# A minibinder for the cytochrome c oxidase copper chaperone

We begin with a 76-residue minibinder set against the cytochrome c oxidase copper chaperone.

Starting design: SEAERRARRAAARMARRMPTARFEAYWDPGLRKAIVRVTHPRSVTEAQLDQILGEPLEEIDDLILRGKLLLQFEPQ

Target: MGNQISQNVEAASTATAKSNEEPKKLKACCACPETKKVRDACIIENGEENCQHLIEAHKKCMRDLGFNI

Structure prediction before any mutation:
Amino acid sequence: MGNQISQNVEAASTATAKSNEEPKKLKACCACPETKKVRDACIIENGEENCQHLIEAHKKCMRDLGFNI
Amino acid sequence: SEAERRARRAAARMARRMPTARFEAYWDPGLRKAIVRVTHPRSVTEAQLDQILGEPLEEIDDLILRGKLLLQFEPQ
């Protein structure tokens, strides 16, 4: 009897008791982590004035999440 | 500076909420920014840090948004 080791990929019920509340937004510290990392690394290594393109990319990501930046 | 003072206060409050992490706060005169560095267990994600650190982290939100503070998460 060959028994399947197929993955149990199931559309598990999505009836989770996830919050019915408004979606929780991460704080400014933690939103857009990828753009934040590259921006911060650039600022630390090169100074803020040499990183404008990365700063703007992070601002755009943050604005898409609703931050007033 | 006021940013450094607020960063140090927030770091101290965060340290009380999460004793398993280390918190450093200082002023970087070259960048003209406060720095808060959080060294946390690798098992803890940044989203979990947002939740665990709570109001002390929220207190510095404006400094982060205005570019007066850099918050760095580093896994142990």

The binder's second and third helices meet a target loop, L26 to C30, while binder L31 and L70 rest on the target's helical I43 and I44. Every complex here is a computed model, and every binding outcome is a prediction drawn from it, not a measurement. Each mutant is built on, and compared with, the best design so far: the working design.

## Helix 3 and the target loop

Let's start at binder D61, which lies against target A28 and hydrogen bonds to its backbone. With D61R, the modelled interaction gets weaker. No reliable pose emerges, but arginine may be repelled by nearby target K27.

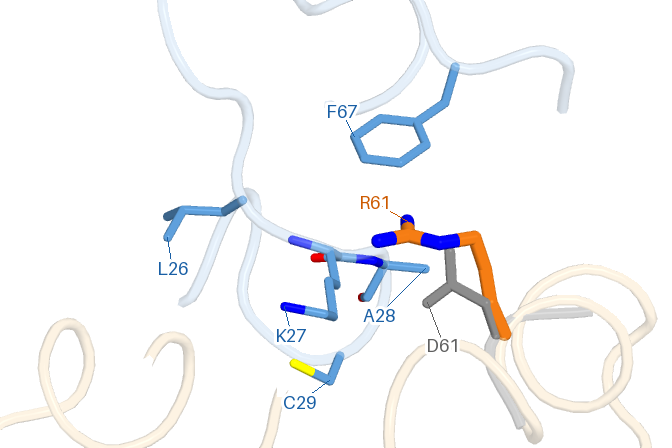
D61R overlaid on the earlier pose near target K27 and A28, with the old side chain gray, the new one orange and target residues blue. Only one of the repeated predictions is pictured each time, with dashes for its possible hydrogen bonds; the description keeps to bonds found in a majority of the models.

D61Y offers that same A28 an aromatic ring. Again the predicted interaction weakens, leaving the placement uncertain. Perhaps the ring cannot reproduce aspartate's backbone bond.

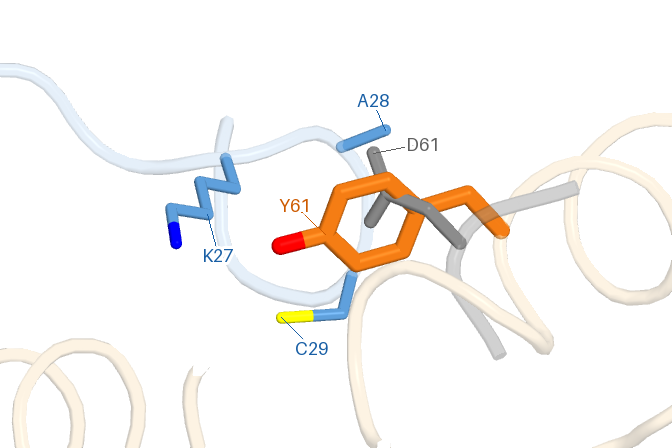
D61Y beside target K27, A28 and C29.

One turn along, I64G removes a binder side chain that touches target A28 and C29. The modelled interaction becomes far weaker, with no dependable pose. Glycine probably costs both packing and helix stability.

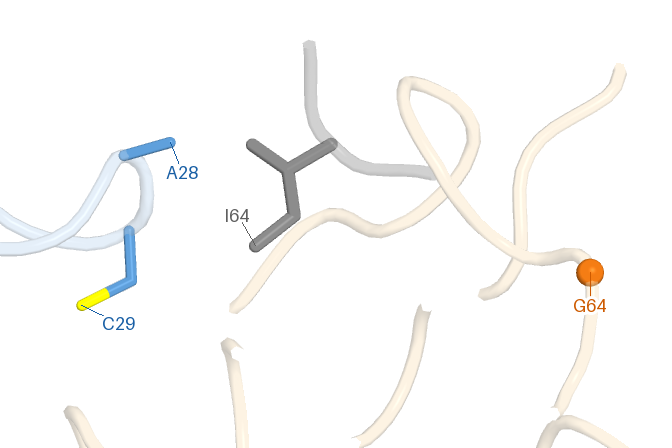
I64G overlaid on the earlier pose, by target A28 and C29.

## Strand 3 and the loop before it

Binder E74 has no lasting contact with the target. Make it E74P, and the interaction weakens in the model. Contacts don't explain this, and the pose is unresolved; proline might distort the strand.

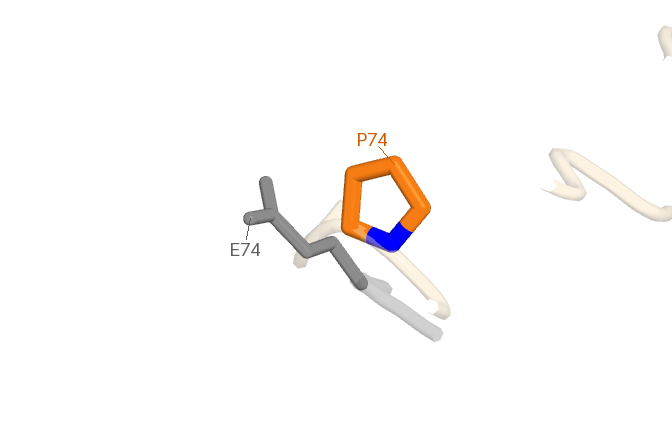
E74P, with no target residue close enough to draw.

Q72S shortens a binder loop residue that only grazes target I44. The predicted interaction is weaker. We get no trustworthy pose, and so faint a contact offers little explanation.

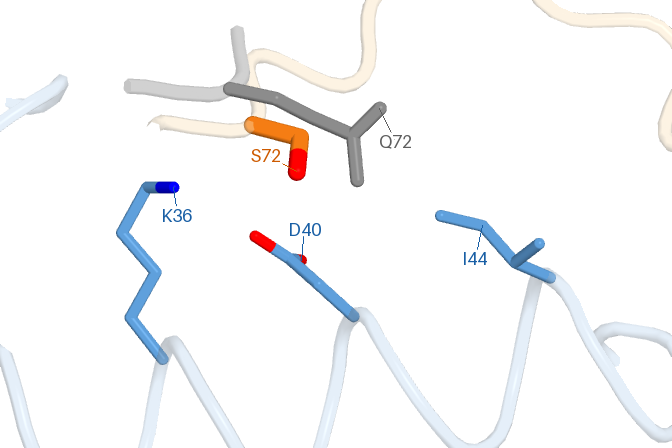
Q72S near target K36, D40 and I44.

Binder L70 sits against that same I44, and the change is L70Y. This weakens the modelled interaction and leaves the docking uncertain. Leucine may fit this hydrophobic patch better than a broad, polar-tipped ring.

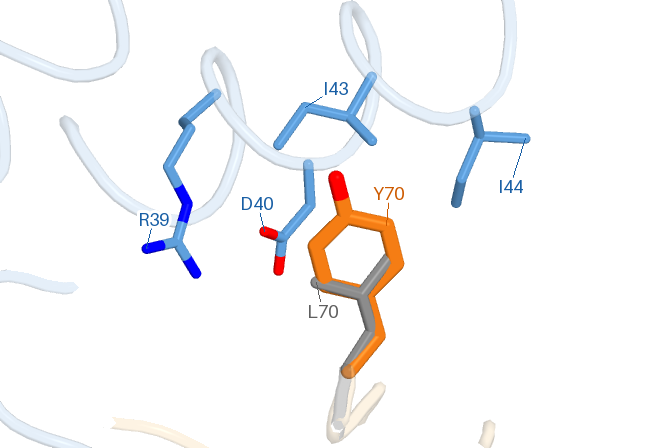
L70Y overlaid on the earlier pose, by target I43 and I44.

## Around target A28

Still on the starting design, D61W puts tryptophan where aspartate bonds to the target's A28 backbone. The computed interaction gets much weaker. Without a settled pose, we can only suspect that the large ring crowds the loop.

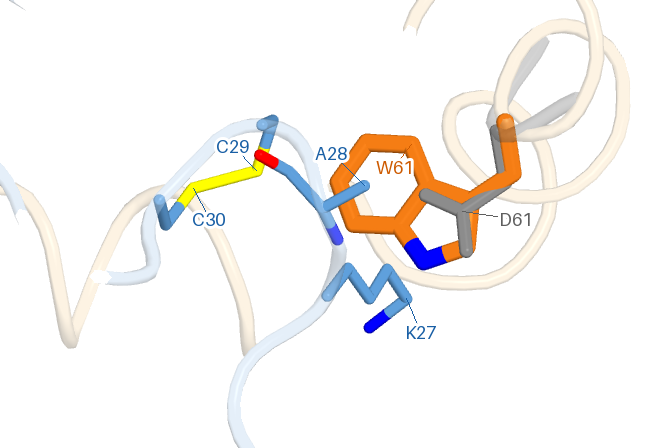
D61W overlaid on the earlier pose, by target K27 to C30.

Binder L65 nestles against target A28, F67 and I69. What does L65D do? It weakens the modelled interaction, and no clear placement results. Burying a charge among those nonpolar residues is probably costly.

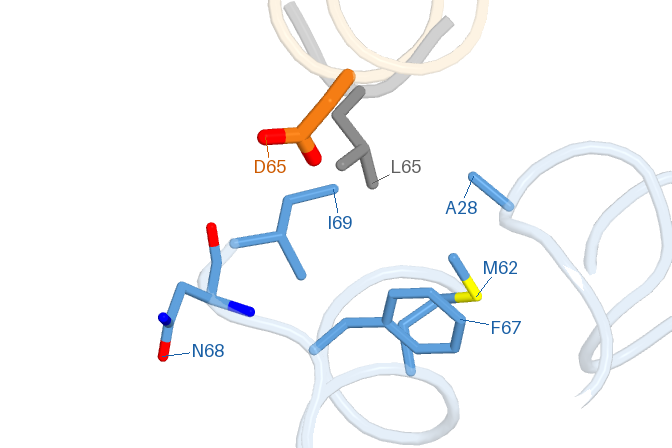
L65D overlaid on the earlier pose, by target A28, F67 and I69.

D61I gives the binder a side chain that cannot make aspartate's hydrogen bond to target A28. The predicted interaction stays about the same, so we keep aspartate. Isoleucine leans on target K27 and C29 instead; binder E46 gains a salt bridge to target K37, while binder I64 loses contact with A28. The gains plausibly offset the losses.

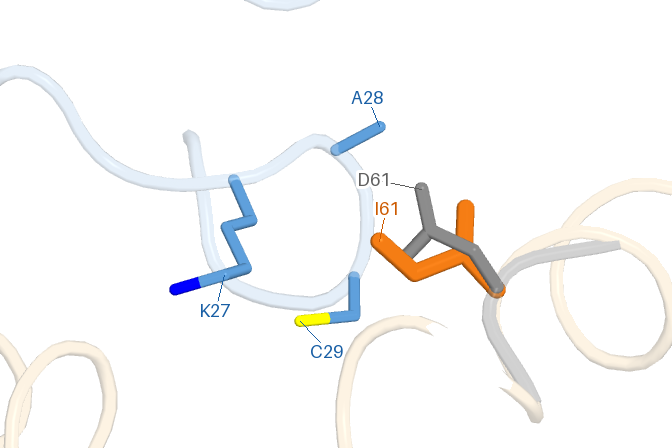
D61I near target K27, A28 and C29, with the old binder overlaid on the new pose.

D61E lengthens the acid facing target A28 by one carbon. The modelled interaction gets far stronger, and this mutant becomes the working design. Glutamate keeps both the backbone bond and the packing at A28, and binder D50 now also touches target C29. The extra reach may let the same bond form with less strain.

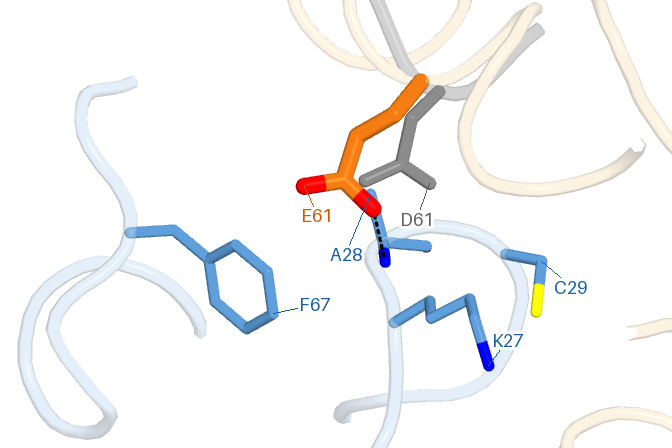
D61E beside target K27, A28, C29 and F67.

Further along helix 3, R66G replaces a binder residue with no consistent target partner. The interaction comes out weaker in the model. Glycine has no partner either, so contacts give no reason; a floppier helix is one possibility.

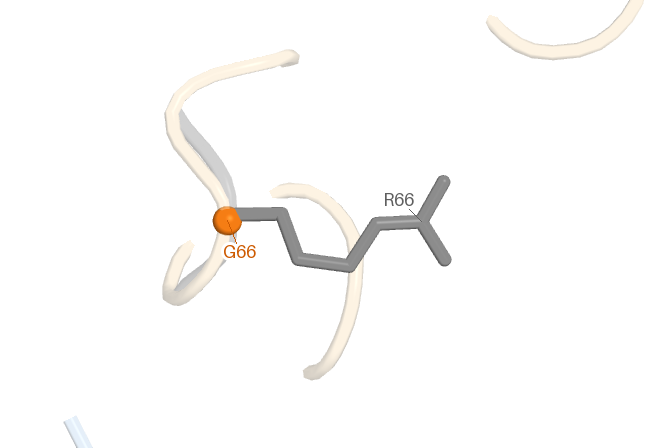
R66G, with no target residue within drawing distance.

## Helices 2 and 3 along the target loop

Binder D50 touches target L26, K27, C29 and C30, holding K27 through a salt bridge and hydrogen bonds involving both backbones. With D50K, the predicted interaction is far weaker, and there is no credible pose. Reversing the charge likely turns attraction to K27 into repulsion.

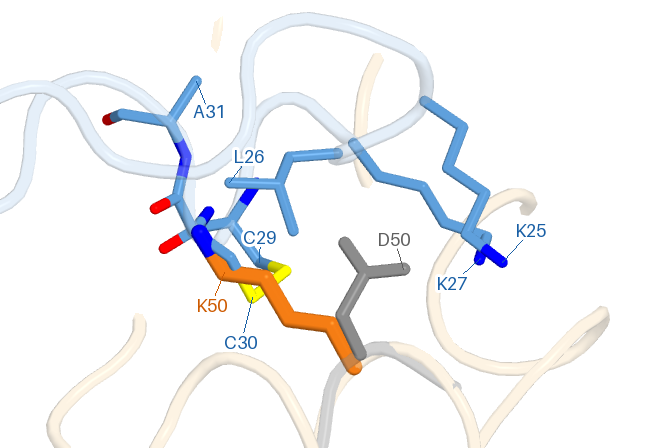
D50K overlaid on the earlier pose, by target L26, K27, C29 and C30.

Next door, Q51D puts an acid at a binder position lacking any stable target contact. The modelled interaction is essentially unchanged, and the change is not kept. A salt bridge forms to target K24, while binder K33 stops packing against target E48. An exposed ion pair may simply be worth little.

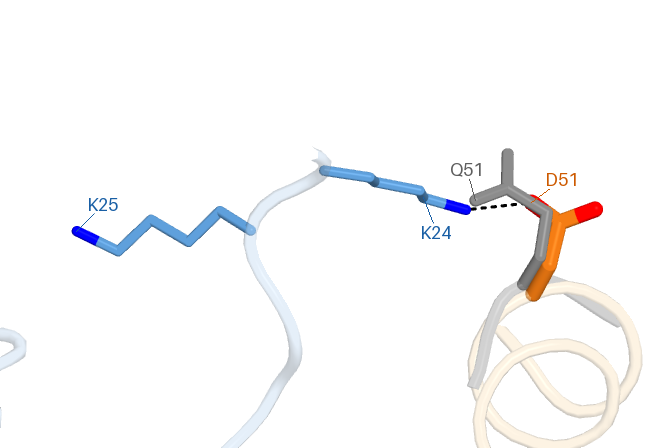
Q51D near target K24 and K25.

L65A trims the binder leucine that meets target A28, F67 and I69. The computed interaction weakens sharply, with no reliable placement. Taken with L65D, this suggests that the patch needs a sizeable nonpolar side chain.

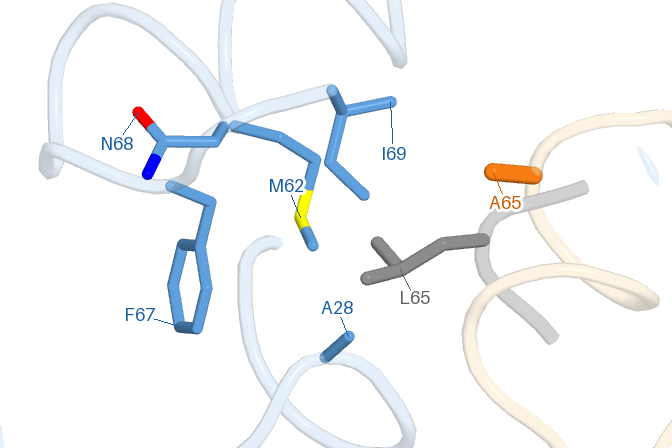
L65A facing target A28, F67 and I69.

D50E lengthens the binder acid that holds target K27. Here the modelled interaction gets much weaker. Glutamate retains only the contact with target C30, and packing is lost between binder K33, I64 and L65 and target E48, A28 and F67, respectively. Charge alone is apparently not enough: aspartate's short reach may keep the wider interface aligned.

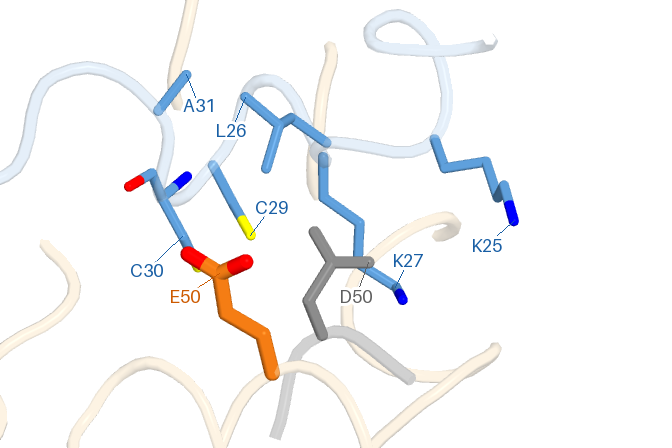
D50E beside target L26, K27, C29 and C30.

## Where the binder loop meets strand 3

In the working design, binder Q72 hydrogen bonds to target D40. With Q72P, the predicted interaction grows far stronger, and we carry this change forward alongside D61E. Proline gives up that bond and rests on target I44. Binder L31, E46 and E61 also gain contacts with target G47, P33 and K27, respectively. Since serine did not help here, the benefit probably comes from proline's nonpolar ring and its stiffening of the loop.

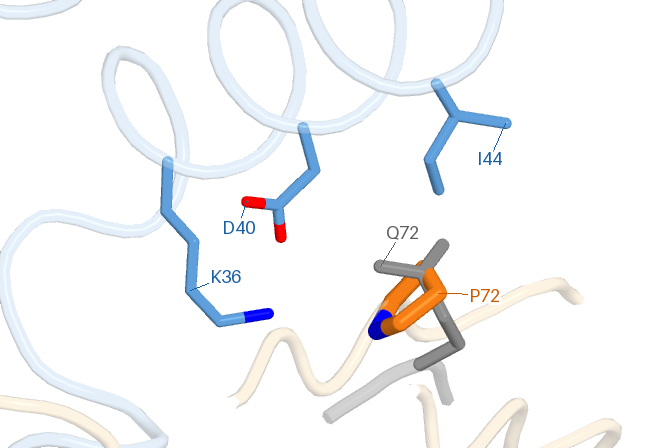
Q72P near target K36, D40 and I44.

Binder F73 covers target C29 and C30, and F73E exchanges its ring for an acid. The modelled interaction is far weaker, so phenylalanine stays. No pose is dependable, but a carboxylate likely makes a poor cover for the two cysteines.

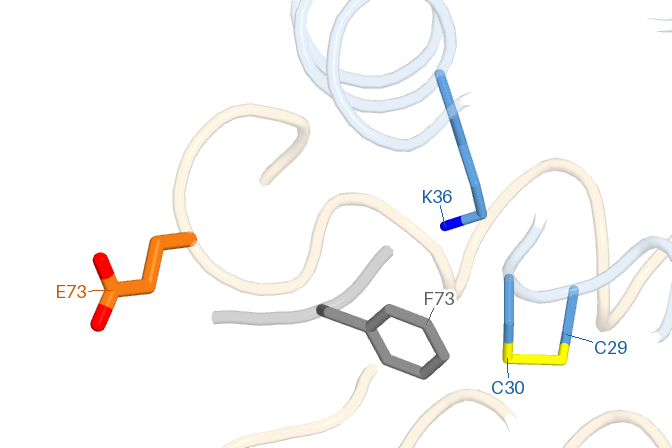
F73E overlaid on the earlier pose, by target C29, C30 and K36.

## The whole interface

The best design overall is D61E/Q72P, whose predicted interaction is far stronger than that of the start.

Its sequence: SEAERRARRAAARMARRMPTARFEAYWDPGLRKAIVRVTHPRSVTEAQLDQILGEPLEEIEDLILRGKLLLPFEPQ

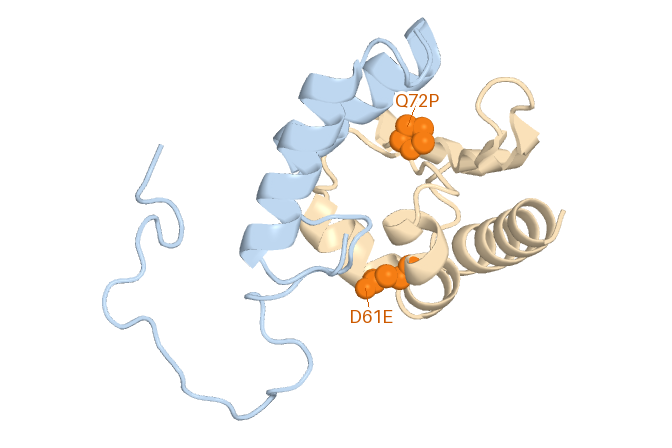
The final complex, target pale blue and binder pale orange, with the D61E/Q72P side chains as orange spheres.

So what does this target want? Along its L26 to C30 loop, the predictions favor two binder acids of particular lengths: aspartate at 50 to hold target K27, and glutamate at 61 to reach the A28 backbone. They favor hydrophobic packing around those acids, with binder I64 on target A28 and C29, L65 on A28, F67 and I69, and F73 on the cysteine pair. Against the target's I43 and I44 patch, they prefer leucine at binder position 70 and proline at 72.

The models argue against a positive charge at binder position 50 or 61, a longer acid at 50, aromatic rings at 61 or 70, and acids at 65 or 73. They also disfavor shrinking 64 or 65, and serine at 72. Even away from direct contact, they discourage glycine at 66 and proline at 74, probably because the helix and strand must hold their shape.